The starting design is a 93-residue helical minibinder directed at a bacterial acyl-CoA thioester hydrolase.

Target sequence: MSEYYHQVQYYETDRMQITHHSNYIRYMEEARTDFLDKIDWPFEKLEKSGITSPVASVNGKYLKPTTFPDKIRIETQVSEVGVAKLILKYQMFHNDELVFEGISEHGFLDANNRIINLKRKLPEFYKALQESQED

Starting binder sequence: SQELRRELVNLLRSLKDRPKEEGNDELEFAFKMLLSLIAGGDVDFEDVKNVFKSLEELFADFDEEELEDIREEMEDFKREFLTEEEIEEIDRQ

All structures and effects described here come from computational prediction, and real binding may differ.

The binder meets a largely loop-built site with its second and third helices. On helix 2, E26 hydrogen bonds to the backbone of target V83, F29 lies against target A56, A84, K85, H106 and G107, and M33, L34 and L37 together cover target G107, L109 and I115. On helix 3, N50 and S54 hydrogen bond to the target backbone at N112 and I115, and L58 rests on target A84, I115 and N117. Binder E57 and D61 form salt bridges with target R120 and K119, respectively.

## Variant 1: E26V/L58N

E26V/L58N has much lower predicted affinity than the starting design, and the binder can no longer be placed reliably. Valine cannot make the glutamate's hydrogen bond to the backbone of target V83, while asparagine puts a polar amide where leucine covers target A84 and I115. Either could be responsible, and neither is kept.

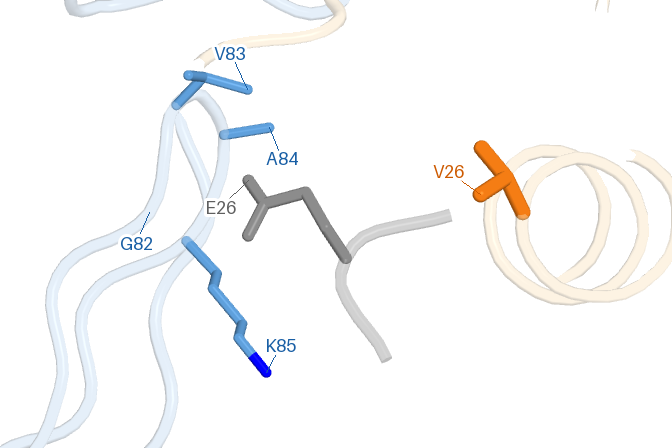
E26V laid onto the earlier pose near target G82, V83, A84 and K85, with the old side chain gray, the new one orange and target residues blue. Each close-up shows one of several predicted models, with close polar atoms joined by dashes; the text goes by what most predictions agree on, which may be fewer bonds.

## Variant 2: E26D

E26D alone leaves predicted affinity about the same. Aspartate retains the contact with target G82 and the hydrogen bond to the V83 backbone, and also leans against V83. A carboxylate of either length apparently suits this loop. The starting design remains the best so far.

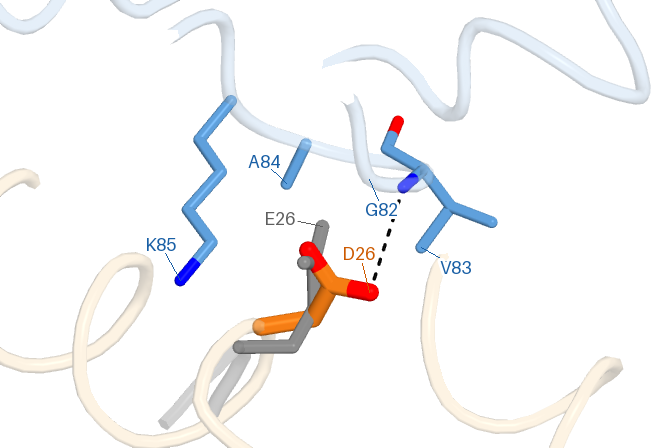
E26D beside target G82, V83, A84 and K85.

## Variant 3: S36Q/D61S

With S36Q/D61S, predicted affinity is higher, and both changes are carried forward. On helix 2, S36 has no consistent partner, whereas the longer glutamine hydrogen bonds to the backbone of target A56, in a strand. On helix 3, S61 gives up the salt bridge with target K119 but keeps a hydrogen bond to N117 and gains contact with V83. Binder L58 loses touch with target A84. The new backbone bond is a plausible source of the gain, though the smaller residue at 61 could equally contribute.

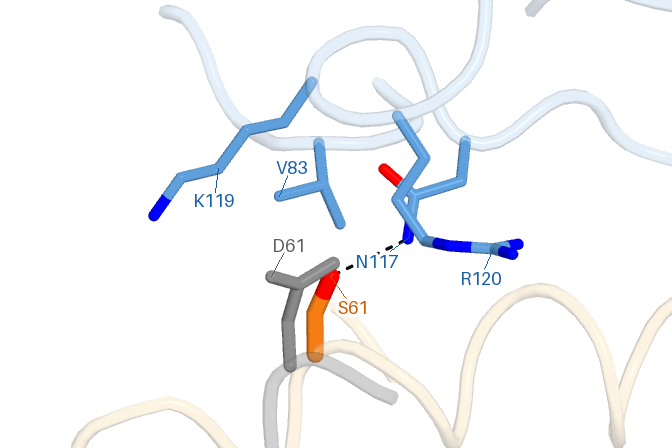
D61S among target V83, N117, K119 and R120.

## Variant 4: E57D/S61L

Predicted affinity for E57D/S61L is lower than for the best design so far, so the pair is dropped. D57 keeps the salt bridge with target R120 and bonds to the N117 backbone, but lacks the glutamate's packing against N117 and K121. L61 still touches target V83 but cannot hydrogen bond to N117. Binder Q36 and A60 also lose their contacts with target A56 and R120, suggesting a disturbance that spreads across the interface.

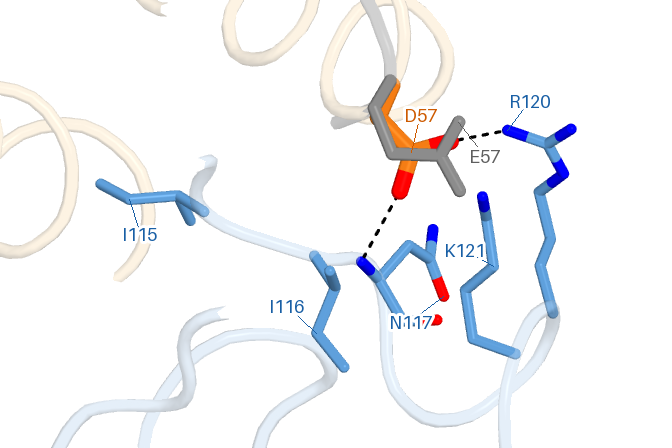
E57D with target I115, I116, N117, R120 and K121.

## Variant 5: A60W/S61T

A60W/S61T makes little difference to predicted affinity and is not adopted. Tryptophan rests on target R120 as alanine does, finding no further partner despite its size. Threonine, with a hydroxyl like serine's, preserves the hydrogen bond to target N117 and the contact with V83.

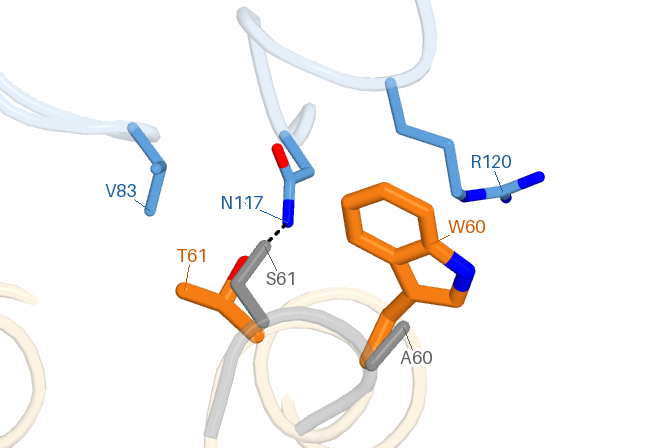
A60W and S61T near target V83, N117 and R120.

## Variant 6: E26R/K53R

E26R/K53R lowers predicted affinity sharply and is discarded. No dependable bound structure emerges. K53R conserves the charge of the helix 3 residue lying against target R114, whereas E26R replaces a hydrogen bond acceptor at the target V83 backbone with a bulky cation. The charge reversal is the likelier cause, although it is not tested alone.

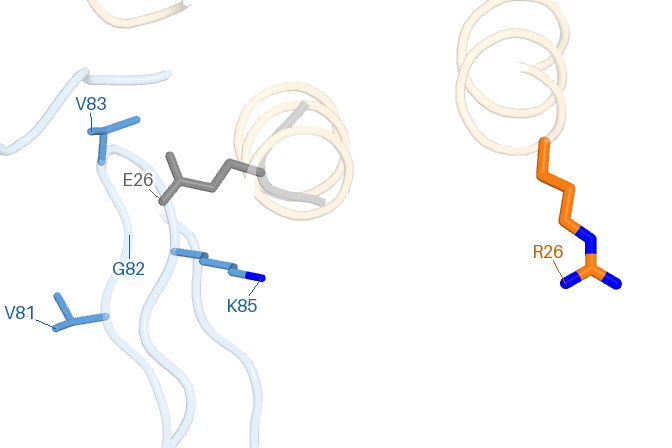
E26R superimposed on the earlier pose, with target V81, G82, V83 and K85.

## Variant 7: E26I/L37H

For E26I/L37H, predicted affinity is far lower, the binder's position is uncertain, and neither change is retained. Isoleucine offers no polar group to the backbone of target V83, and histidine brings a polar ring to the place where leucine meets target L109. Both helix 2 changes plausibly mismatch their surroundings.

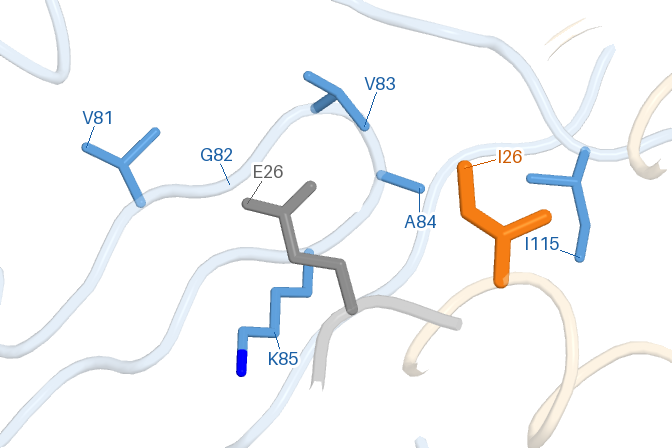
E26I laid onto the earlier pose, with target V81 through K85 and I115.

## Variant 8: K49R/E57W

K49R/E57W gives much lower predicted affinity and is set aside. Arginine at 49, like lysine, holds a positive charge near target R114. Tryptophan at 57 only grazes target I115, N117 and R120, losing the salt bridge, backbone hydrogen bond and packing seen with glutamate. The contacts therefore point toward position 57.

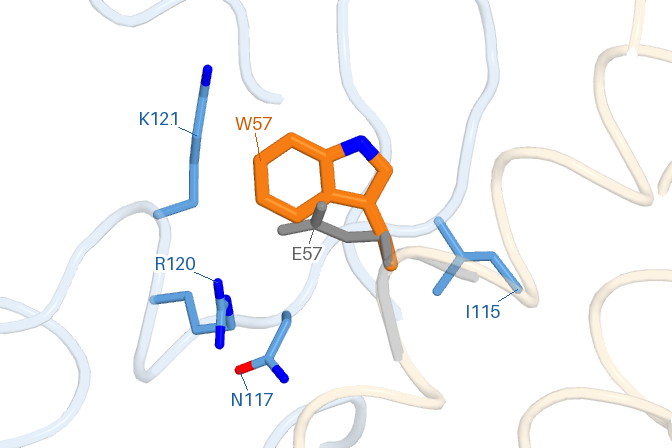
E57W beside target I115, N117, R120 and K121.

## Variant 9: R5K/A30V

With R5K/A30V, predicted affinity is essentially unchanged, and the best design so far stands. Position 5, on helix 1, has no consistent target contact with either residue. On helix 2, A30 brushes target I115, and valine brushes A84 as well. Binder E26 and L58 gain contacts around target V83 and A84, without evident benefit.

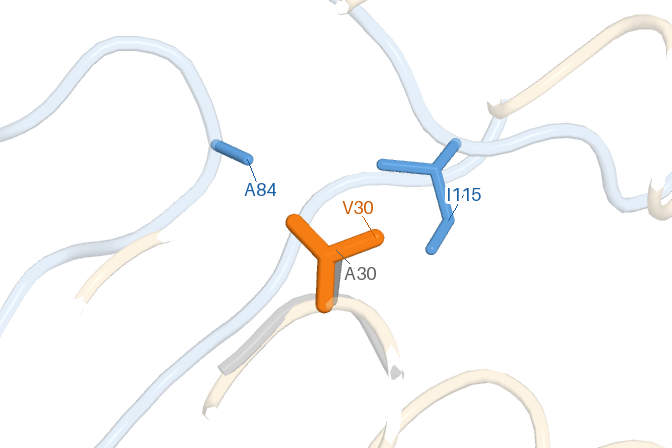
A30V near target A84 and I115.

## Variant 10: F29R/L58K

Predicted affinity is far lower with F29R/L58K, which yields no reliable complex and is rejected. Binder F29 spreads its ring over the target surface around A56 and G107, and L58 covers target I115. Burying a charge at either place would probably cost more in lost hydration than it returns.

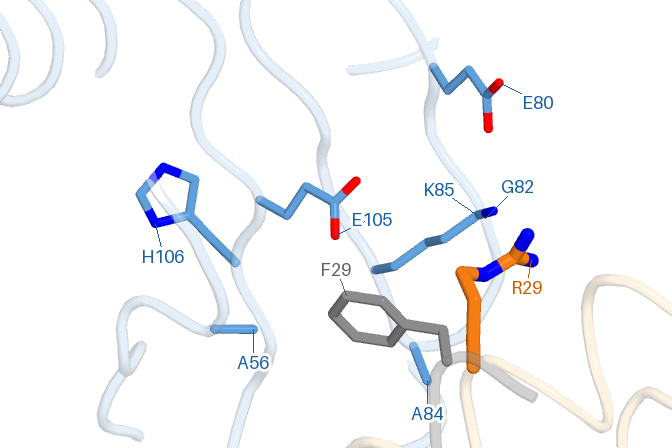
F29R overlaid on the earlier pose, with target residues including A56, A84, K85 and H106.

## Variant 11: F29Q/L58M

F29Q/L58M also has much lower predicted affinity, with no clear binding mode, and is not kept. Methionine remains a hydrophobic partner for target I115, but glutamine lacks the broad nonpolar face of phenylalanine. This suggests that losing the ring is costly even without adding charge, though position 58 may also need leucine's shape.

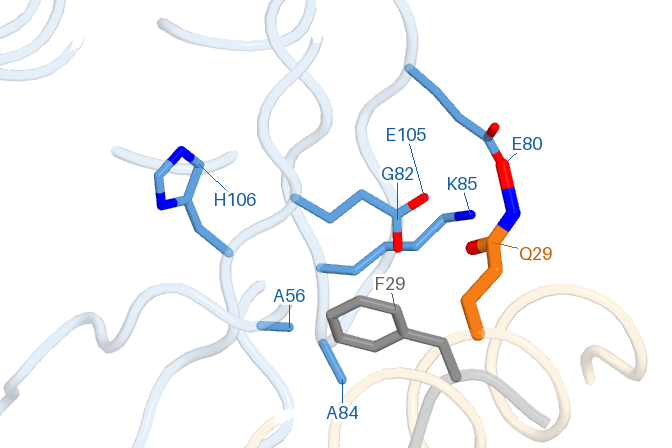
F29Q with target residues including A56, A84, K85 and H106.

## Variant 12: E26D/A60K

E26D/A60K has higher predicted affinity and becomes the best design so far. D26 again keeps the backbone hydrogen bond to target V83 and adds packing there. K60 lies against target R120, as alanine does, despite their like charges. Elsewhere, binder L58 gains contact with target N117, and binder F62 with target V83. E26D is neutral in the starting design, so the lysine or the combination may be responsible, perhaps by seating the end of helix 3 more closely.

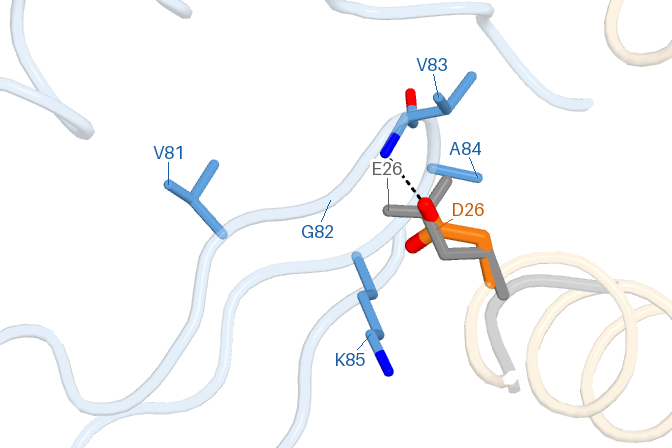
E26D against target V81, G82, V83, A84 and K85.

## Variant 13: F29E/S54V

Introducing F29E/S54V makes predicted affinity much lower, and the pair is dropped. The complex cannot be modelled with confidence. Glutamate puts a charge in place of the aromatic ring, and valine removes the hydroxyl that bonds to the backbone of target I115. Either loss could matter, although the result matches the other replacements of binder F29.

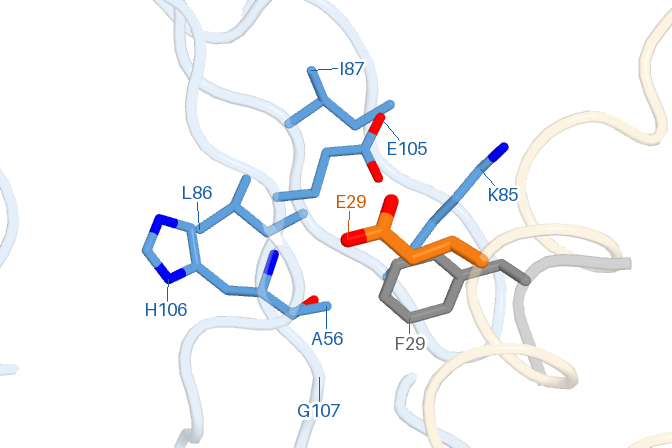
F29E laid onto the earlier pose, with target residues including A56, K85, H106 and G107.

## Variant 14: M33F

Predicted affinity is higher with M33F, which is carried forward. In the preceding best design, this helix 2 methionine touches only target G107. Phenylalanine reaches target P54, A56, G107, L109 and I115, and binder Q36 now nestles against target A56 as well. The gain belongs to this single change, most likely because the broad, rigid ring fills a nonpolar patch that methionine covers incompletely.

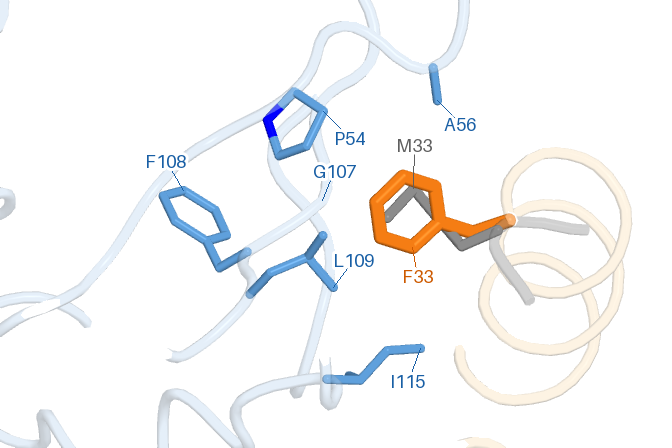
M33F among target P54, A56, G107, F108, L109 and I115.

## Variant 15: Q36H/K49H

Q36H/K49H results in far lower predicted affinity, gives no trustworthy placement, and is discarded. The shorter, stiffer histidine may be unable to reproduce glutamine's hydrogen bond to the backbone of target A56. Histidine at 49 should ease repulsion from target R114, but a harmful effect there cannot be excluded.

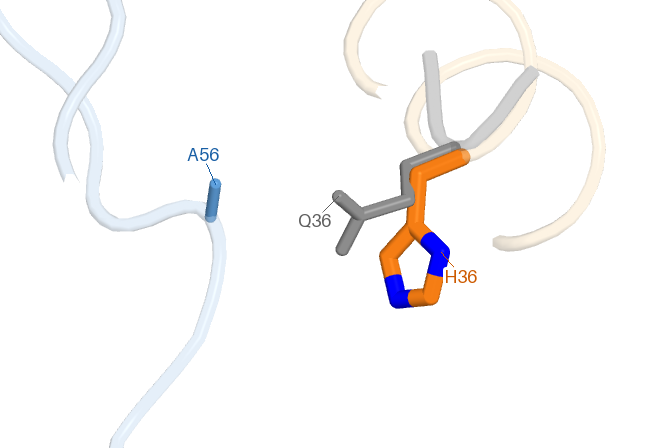
Q36H next to target A56.

## Variant 16: K32R/K53L

K32R/K53L leaves predicted affinity roughly level and is not taken forward. On helix 2, R32 forms a salt bridge with target E105, where lysine has no steady partner. L53 lies on target R114 just as lysine does. The added ion pair brings no net gain here, possibly because water competes well for these charges.

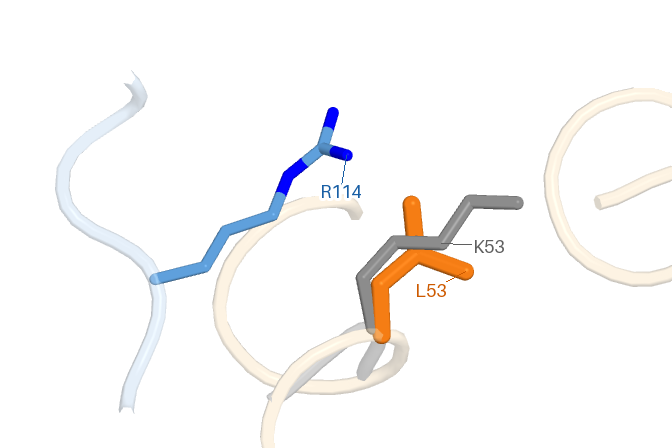
K53L against target R114.

## Variant 17: D25S/S61D

With D25S/S61D, predicted affinity is lower, and neither change is kept. On helix 2, serine replaces a negative charge near target E80 with hydrogen bonds to target E80 and K85. D61 retains the contacts with target V83 and N117 and adds a salt bridge to R120. These contacts look favorable and do not explain the result.

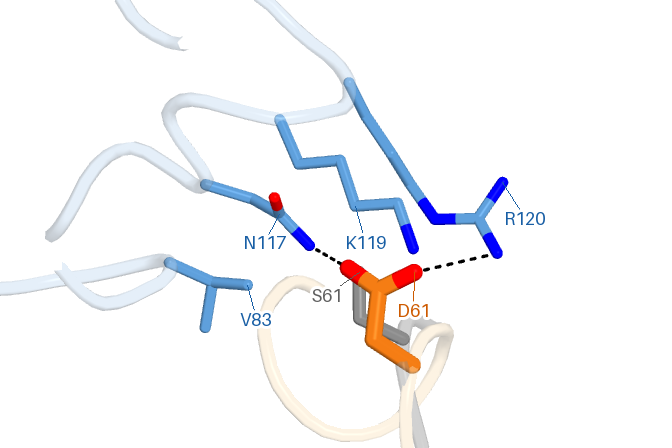
S61D among target V83, N117, K119 and R120.

## Variant 18: K53G/E57S

K53G/E57S lowers predicted affinity and is not adopted. Glycine scarcely reaches target R114 and may destabilize helix 3. S57 keeps its backbone hydrogen bond to target N117 but loses the packing there and the salt bridge with R120. Binder Q93 gains a hydrogen bond to target R114, and binder K49 no longer sits close to that arginine, but these shifts apparently do not compensate.

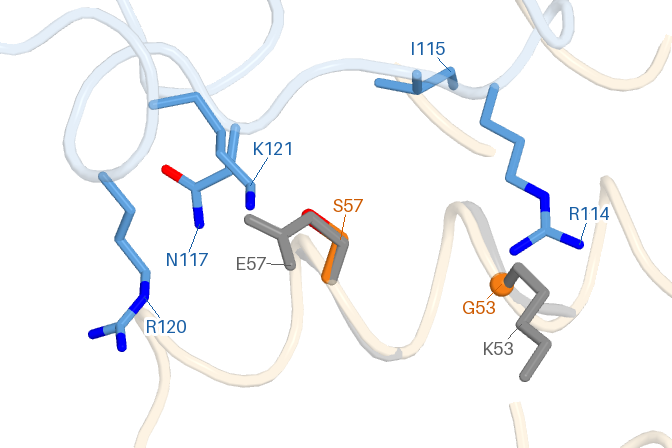
K53G and E57S with target R114, I115, N117, R120 and K121.

## The final design and what the target favors

The best design overall is E26D/M33F/S36Q/A60K/D61S, with much higher predicted affinity than the start and a confidently modelled interface.

Final binder sequence: SQELRRELVNLLRSLKDRPKEEGNDDLEFAFKFLLQLIAGGDVDFEDVKNVFKSLEELFKSFDEEELEDIREEMEDFKREFLTEEEIEEIDRQ

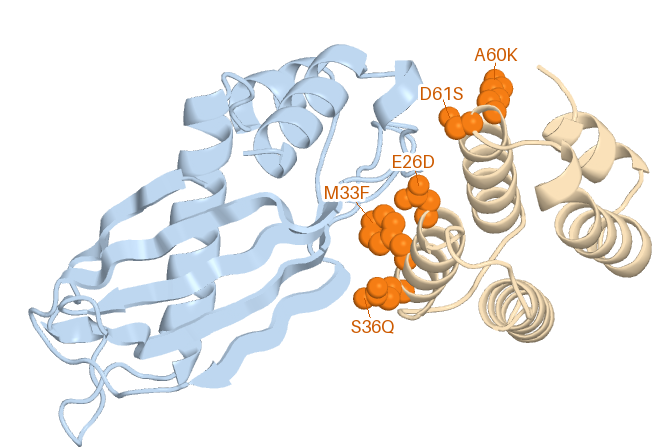
The final complex, with the target pale blue, the binder pale orange and the side chains that differ from the start as orange spheres.

On binder helix 2, the predictions favor phenylalanines at 29 and 33 over the target surface around A56 and G107, with position 33 providing the only gain isolated to one change. Leucines at 34 and 37 extend this nonpolar face to target I115 and L109. Hydrogen bonds to the target backbone flank it, from aspartate or glutamate at 26 to V83 and from glutamine at 36 to A56.

On binder helix 3, the favored designs keep the backbone-directed hydrogen bonds of N50 and S54, glutamate at 57 for target R120, leucine at 58 on target I115, and a small hydroxyl residue at 61 for target N117. Position 60 accepts varied side chains, with lysine in the best design.

The predictions disfavor polar or charged residues at 29, hydrophobic or positive residues at 26, and replacement of binder Q36, E57 or L58, although all of this evidence comes from paired changes. Extra salt bridges are no dependable route to higher predicted affinity, and the models instead favor fuller nonpolar packing with the hydrogen bonds to the target backbone intact.